Researcher: A tryptophan on the target lies against both helices of our 68-residue starting minibinder. The target is an AraC-family transcriptional regulator from Actinomycetes, with only a helix-turn-helix domain.

Target: MLITALRAWFTRPGAQIPAWYRAHSDPVVTPALRLLHDDPAHPWTLPALAAKTGVSRAHLARRFSSLVGQPPMTYLRQRRLALAADLLHEPDTTLAVVADRVGFANAFALSNAFKKEHGISPSEYRTREIRTEI

Starting binder: HLTPEQRRALEERAARLFPITRRLQAKVRRLEAKVAGGSKKAVKKLRRAKRQFFRHLFGFFYALLALS

Here is the predicted structure of the unmutated complex.
Amino acid sequence: MLITALRAWFTRPGAQIPAWYRAHSDPVVTPALRLLHDDPAHPWTLPALAAKTGVSRAHLARRFSSLVGQPPMTYLRQRRLALAADLLHEPDTTLAVVADRVGFANAFALSNAFKKEHGISPSEYRTREIRTEI
Amino acid sequence: HLTPEQRRALEERAARLFPITRRLQAKVRRLEAKVAGGSKKAVKKLRRAKRQFFRHLFGFFYALLALS
Repeated sequence: MLITALRAWFTRPGAQIPAWYRAHSDPVVTPALRLLHDDPAHPWTLPALAAKTGVSRAHLARRFSSLVGQPPMTYLRQRRLALAADLLHEPDTTLAVVADRVGFANAFALSNAFKKEHGISPSEYRTREIRTEI
Repeated sequence: HLTPEQRRALEERAARLFPITRRLQAKVRRLEAKVAGGSKKAVKKLRRAKRQFFRHLFGFFYALLALS
């Protein structure tokens, strides 16, 4: 379904619709995105996600990657890390609490994934001010 | 159930985020090409641009999924 406010973008000469826009109206990828957005802390696996969307693991992985540009479990990790980054600035949170809220098994798992993605540890990130500007 | 006001707010958010997300996607692609070409200084810029892209993409999908 095309949102009224966006139709002008898609009717312009030379306009290209990004694949990730098409993902919001796909019979397989849209339900998968909804699950990952509604409950990112749930212990999702590729088999569990595929079962919920009614297709094989291979089909889900291929179609999700094609439209979203990332494998499903990579997309989930990115979402969990973004949520963790926001929570790390809240007072009185521990790494263990943050990990639990976003769906990492423990503080160690969060720390490893966070450092790999951000280049710095969660503790170092917490003590900085990071501006998100375009 | 969304009220008409809530629906309009989500539509406006999706419309605002779409061009920003597209610009960030283009920035990520340019930085990926520089990293593939051997630029080491582009690696940190690519990480930052990817985080910005994904934050805006998540906000865009949140708005679209809520409207569905």

Modeller: The structures and binding effects here may be plausible, but all are computed, not measured. Each trial makes substitutions in the incumbent, the best binder so far.

Researcher: If F18I went into the binder's first helix, would the complex be more or less stable?

Modeller: About equally stable, by prediction, so the start remains the incumbent. F18 nestles among target L6, W9, F10, P18, W20 and Y21. Isoleucine keeps only L6, W9 and W20, and binder E11 leaves target I3. A smaller hydrophobic group apparently suffices.

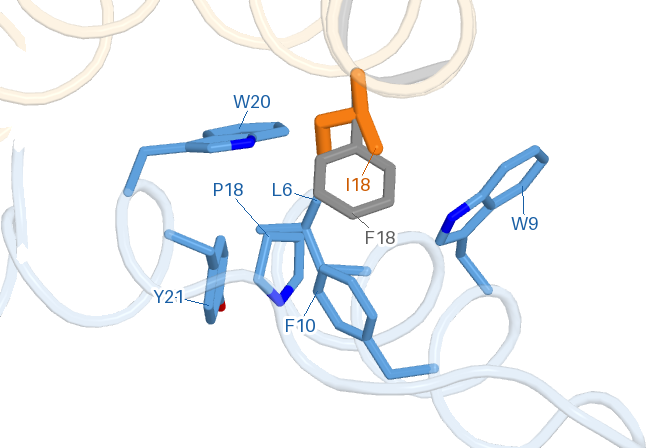
F18I beside target L6, W9 and W20, with the old side chain gray, the new one orange and target residues blue. In every panel, a dashed line is a polar contact in that particular model; a bond that most other predictions lack is treated as absent in the text.

Researcher: Is R55V, in the second helix, likely to strengthen binding?

Modeller: No, it is predicted to weaken it greatly. R55 has no lasting target contact, while valine meets target Y75, Q78 and R79 with the binder docked differently. New contacts in another pose need not mean a better fit.

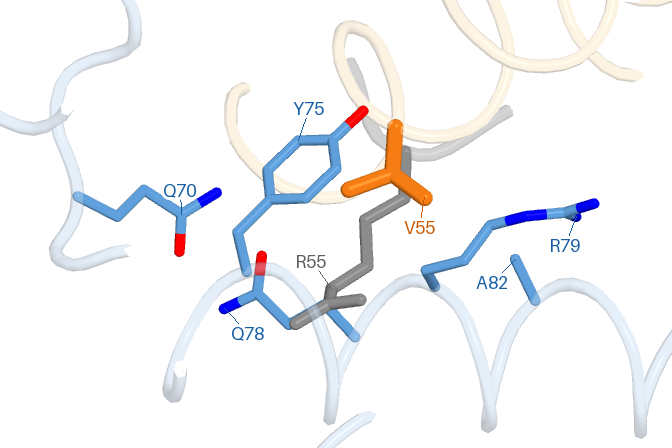
R55V near target Y75, Q78 and R79, with the old binder laid onto the new pose.

Researcher: Does L64N favour or disfavour binding?

Modeller: It strongly disfavours predicted binding. L64, late in the second helix, rests against target I3, Y21 and H24. With asparagine, the binder cannot be placed reliably, perhaps because a polar amide replaces leucine's hydrophobic packing poorly.

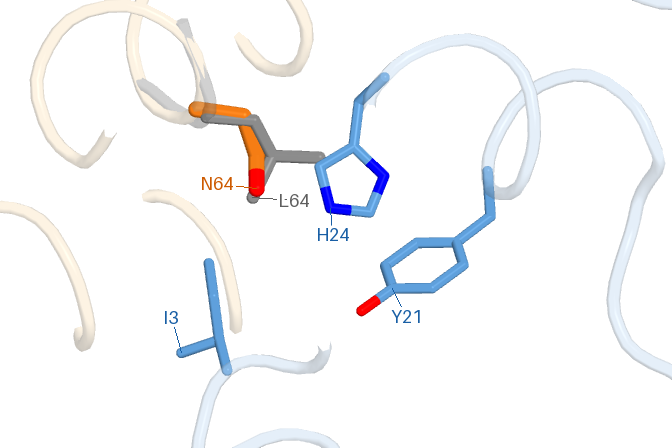
L64N laid onto the earlier pose, beside target I3, Y21 and H24.

Researcher: If A15V and P19I were made together, would binding suffer?

Modeller: No, it is expected to hold steady, and neither is kept. In the first helix, A15 grazes target A5 and L6, whereas valine settles on L6. Isoleucine meets target W9 as proline does. Binder F61 gains target V68 while binder F58 loses target H37, so the added bulk seems to bring no net benefit.

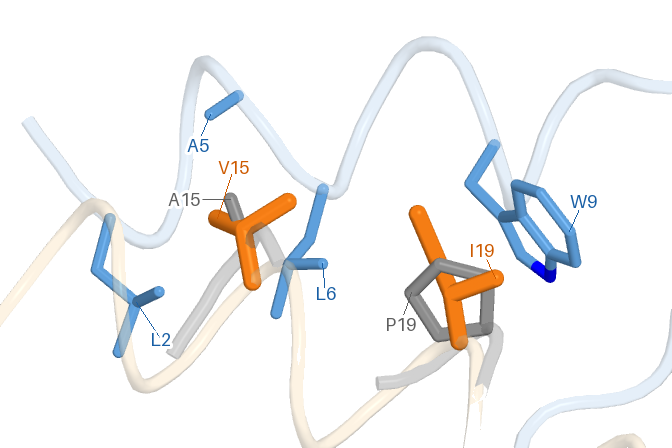
A15V and P19I beside target L2, A5, L6 and W9.

Researcher: With R47V and F61W in the second helix, would the complex be more or less stable?

Modeller: Less stable, as modelled. Position 47 trades a faint touch on target K116 and E117 for packing on H118. F61 lies against target W20, A23, H24 and L33; tryptophan loses H24 and adds V68 and Y75. The larger ring may fit less well, but this trial cannot separate the substitutions.

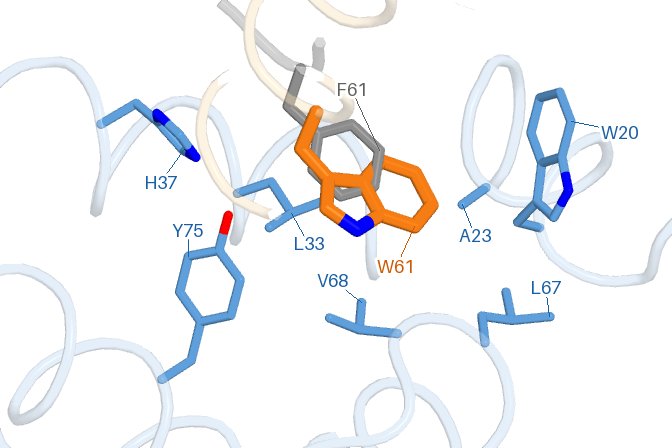
F61W among target W20, A23, L33, V68 and Y75.

Researcher: Is L57R likely to strengthen binding?

Modeller: No, the prediction is neutral, and the incumbent stays. Arginine preserves this second-helix leucine's contact with target W20, reaches Y75, and hydrogen-bonds to Q70 and the V68 backbone. Binder R47 gains target G119, but binder E11 and F54 lose target I3 and Q70, respectively. Those losses, or the cost of stripping water from a charge, may offset the new bonds.

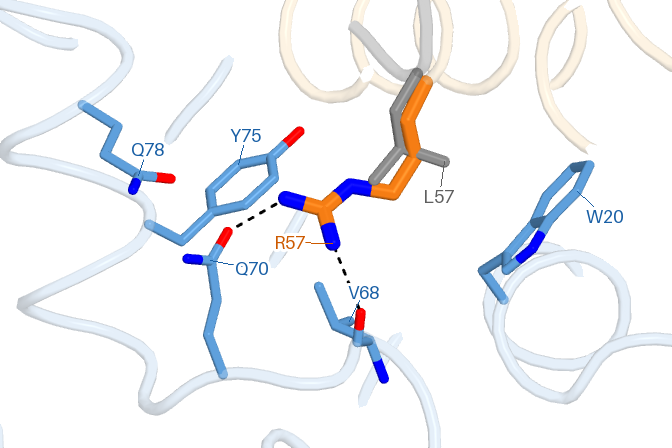
L57R beside target W20, V68, Q70 and Y75.

Researcher: Comment on whether Q25V with F61V favours or disfavours binding.

Modeller: The pair heavily disfavours computed binding. Q25, in the first helix, hydrogen-bonds to target W20; valine cannot, and meets I3 and R7 instead. Position 61 exchanges target W20, A23, H24 and L33 for H37. The pose shifts: binder F18 loses target P18 and W20, while binder R47 and S68 find new contacts. Loosening the hold on target W20 is a plausible cause, though either substitution could be responsible.

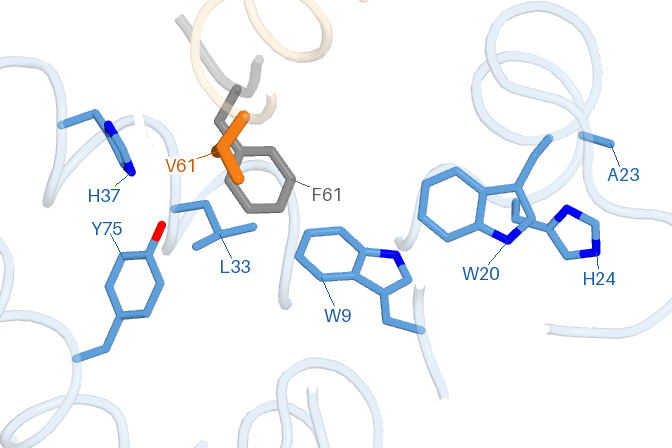
F61V near target W20, A23, H24, L33 and H37.

Researcher: If F53I were made, would binding suffer?

Modeller: Yes, predicted binding suffers badly. F53, in the second helix, only brushes target W20, yet the variant has no dependable docking arrangement. That contact does not explain the loss; the ring might support the binder's own fold.

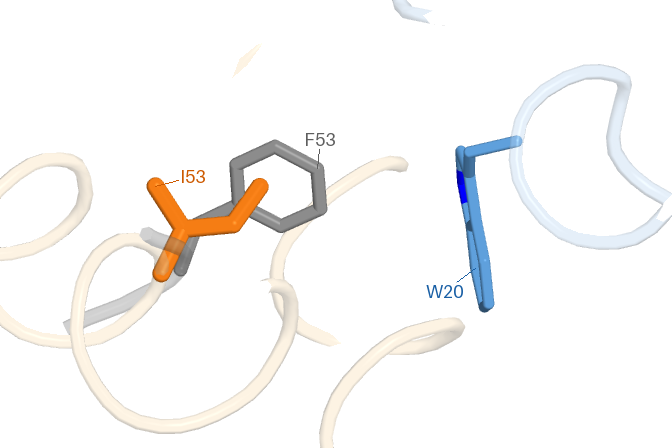
F53I laid onto the earlier pose, beside target W20.

Researcher: Would L67M make the complex more or less stable?

Modeller: Far less stable, by prediction. Binder L67, at the end of the second helix, scarcely reaches target I3, but methionine leaves the pose uncertain. The contacts offer no explanation for so large an effect.

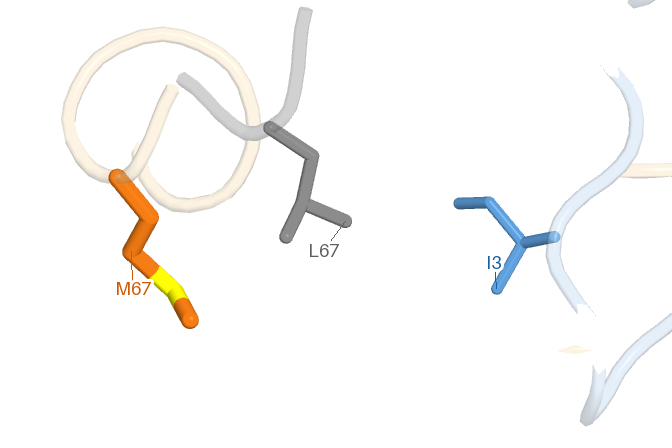
L67M laid onto the earlier pose, beside target I3.

Researcher: Is F54M likely to strengthen binding?

Modeller: Yes, predicted binding improves, and this variant becomes the incumbent. Methionine lies against target Q70, Y75 and Q78, just as the second-helix phenylalanine does. Binder A14 and L64 both gain target L2, while binder E11 loses target I3 and binder F58 loses target H37. A flexible chain in place of a rigid ring may let the helices settle more comfortably.

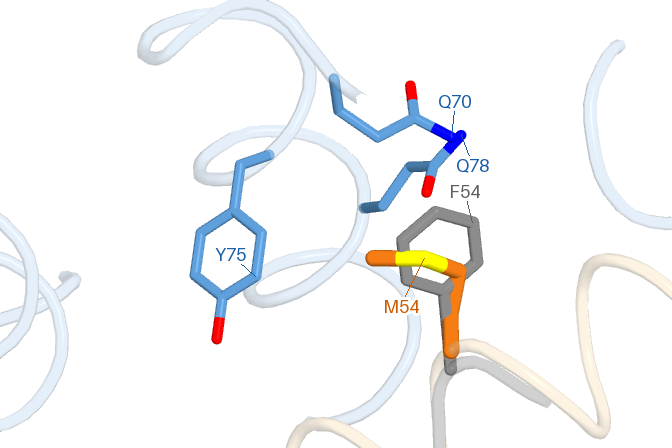
F54M beside target Q70, Y75 and Q78.

Researcher: Do R22V and F61N together favour or disfavour binding?

Modeller: They favour modelled binding, and both join M54 in the incumbent. In the first helix, R22 leans on target W9, while valine touches both W9 and W20. F61, by now against target W20, A23, L33 and Y75, gives way to an asparagine that rests on H24 and hydrogen-bonds to H24 and Y75. Binder L64 gains target Y21, and binder L65 gains target H24. A small amide may suit the polar groups on those histidine and tyrosine rings, but neither substitution can take the credit alone.

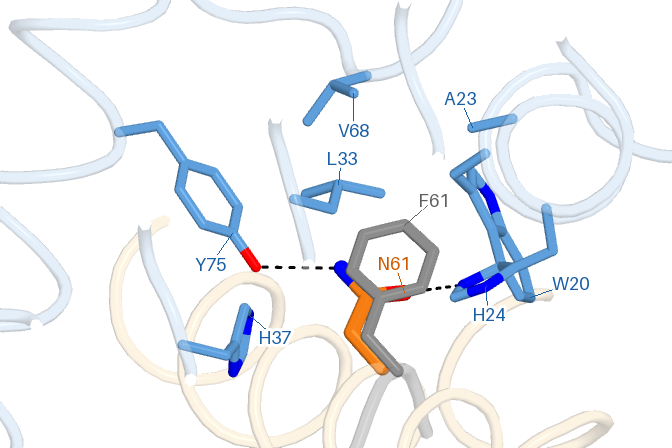
F61N among target W20, A23, H24, L33 and Y75.

Researcher: If N61H and L64M were made, would binding suffer?

Modeller: Yes, it is predicted to suffer. Histidine keeps the hydrogen bond to target H24 and spreads over W20, L33, H37 and Y75, but loses the bond to Y75. Methionine retains leucine's contacts with target L2 and H24 and drops Y21. Either loss might outweigh the broader packing.

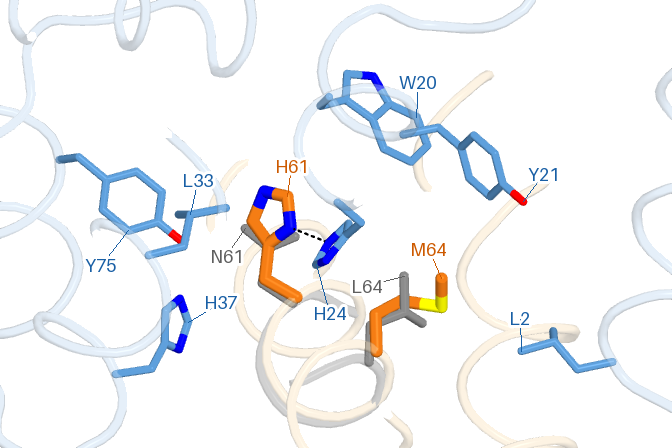
N61H and L64M near target L2, Y21, H24 and Y75.

Researcher: If R47H went in, would the complex be more or less stable?

Modeller: About equally stable in the prediction, so R47 stays. Arginine skims target K116 and E117, whereas histidine sits against E117. This apparently peripheral contact seems to add little.

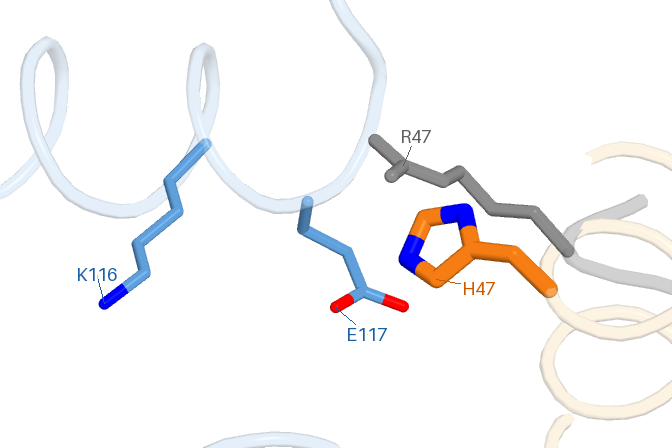
R47H beside target K116 and E117.

Researcher: Is S68W likely to strengthen binding?

Modeller: No, it is expected to weaken it. The binder's terminal serine hydrogen-bonds to target R34, and tryptophan gives that up to lie against H24. The new packing may not repay the lost polar contact.

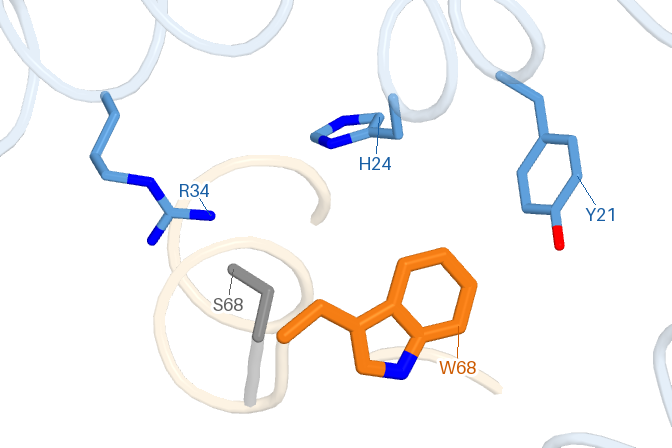
S68W near target Y21, H24 and R34.

Researcher: Comment on whether F18D favours or disfavours binding.

Modeller: It sharply disfavours predicted binding. F18 occupies the patch formed by target L6, W9, F10, P18, W20 and Y21, and with aspartate no convincing pose emerges. Since isoleucine is tolerated in the starting design, the likely problem is burying a charge among hydrophobic groups, more than losing the ring.

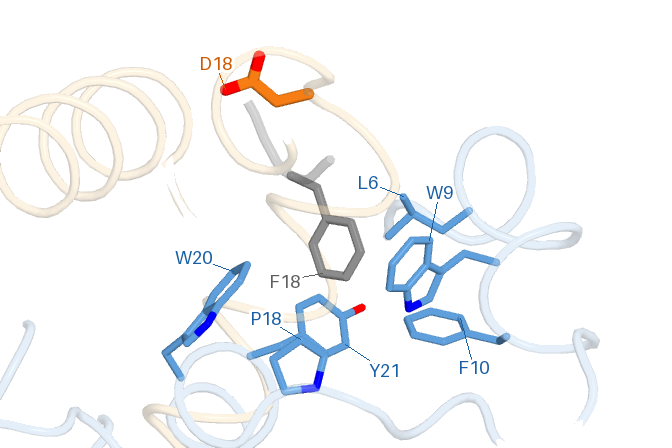
F18D laid onto the earlier pose, among target L6, W9, F10 and W20.

Researcher: If N61L and L65S were made, would binding suffer?

Modeller: Yes, severely, as computed. Leucine at 61 touches target L33 and Y75 but cannot form asparagine's hydrogen bonds. Binder L65 lies against target H24, L33, R34 and H37, with a backbone hydrogen bond to R34; serine only grazes L33, R34 and H37. Binder Y62 gains target H37, while binder L64 loses target Y21. Swapping polar and hydrophobic character may mismatch both sites, though their shares are unknown.

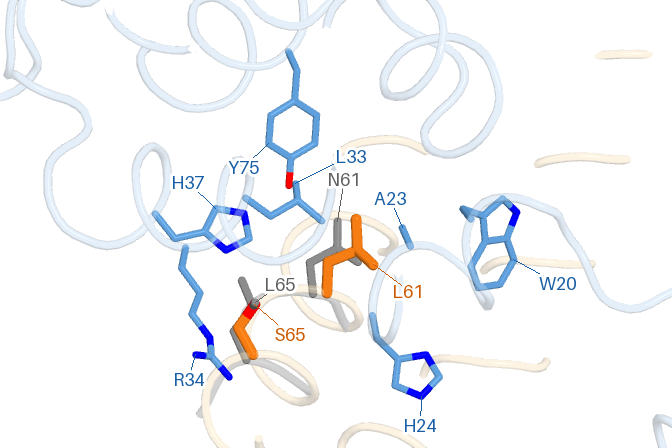
N61L and L65S near target H24, L33, R34, H37 and Y75.

Researcher: Would L67D leave the complex more or less stable?

Modeller: Much less stable, according to the prediction. Neither side chain holds a persistent target contact, yet the pose moves, so direct contacts do not explain it. Aspartate might unsettle the helix end, but that would not account for the earlier result with helix-friendly methionine.

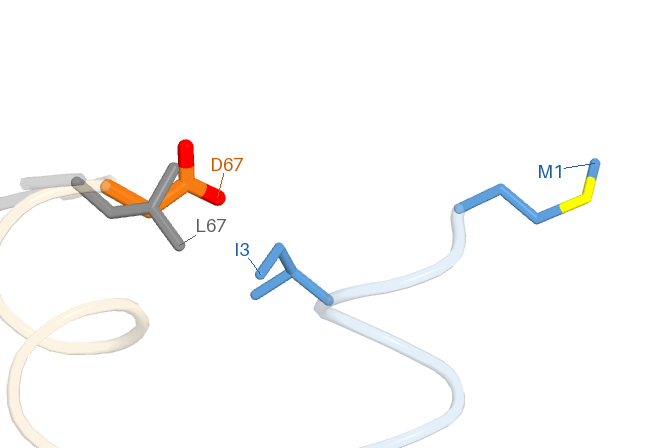
L67D near target M1 and I3.

Researcher: Which design comes out best overall?

Modeller: The incumbent carrying R22V, F54M and F61N. It is predicted to be far better than the start, with a confidently modelled interface.

Final binder: HLTPEQRRALEERAARLFPITVRLQAKVRRLEAKVAGGSKKAVKKLRRAKRQFMRHLFGFNYALLALS

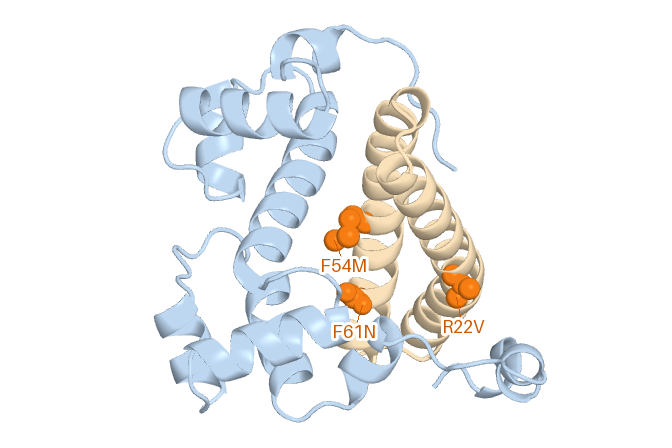
The whole final complex, with the target pale blue, the binder pale orange and side chains that differ from the start as orange spheres.

Researcher: What does this target want from a binder?

Modeller: The predictions favour hydrophobic cover around target W20 and its neighbours, supplied by binder F18, V22, L57 and F60, with T21 alongside and a hydrogen bond from Q25. In the starting design, position 18 also accepts isoleucine, and 57 accepts arginine. Beside target Y75, they favour flexible methionine at binder 54, next to the ring of binder F58.

Around target H24, they favour a small hydrogen-bonding asparagine at binder 61 with leucines at 64 and 65, although the evidence for 22, 25, 61 and 65 comes only from paired substitutions. Serine at 68 offers a hydrogen bond to target R34.

They argue against aspartate at binder 18, small polar residues at 64 or 65, and tryptophan at 68. They also favour keeping binder F53, R55 and L67: these hardly meet the target, yet every substitution tried there costs much predicted binding.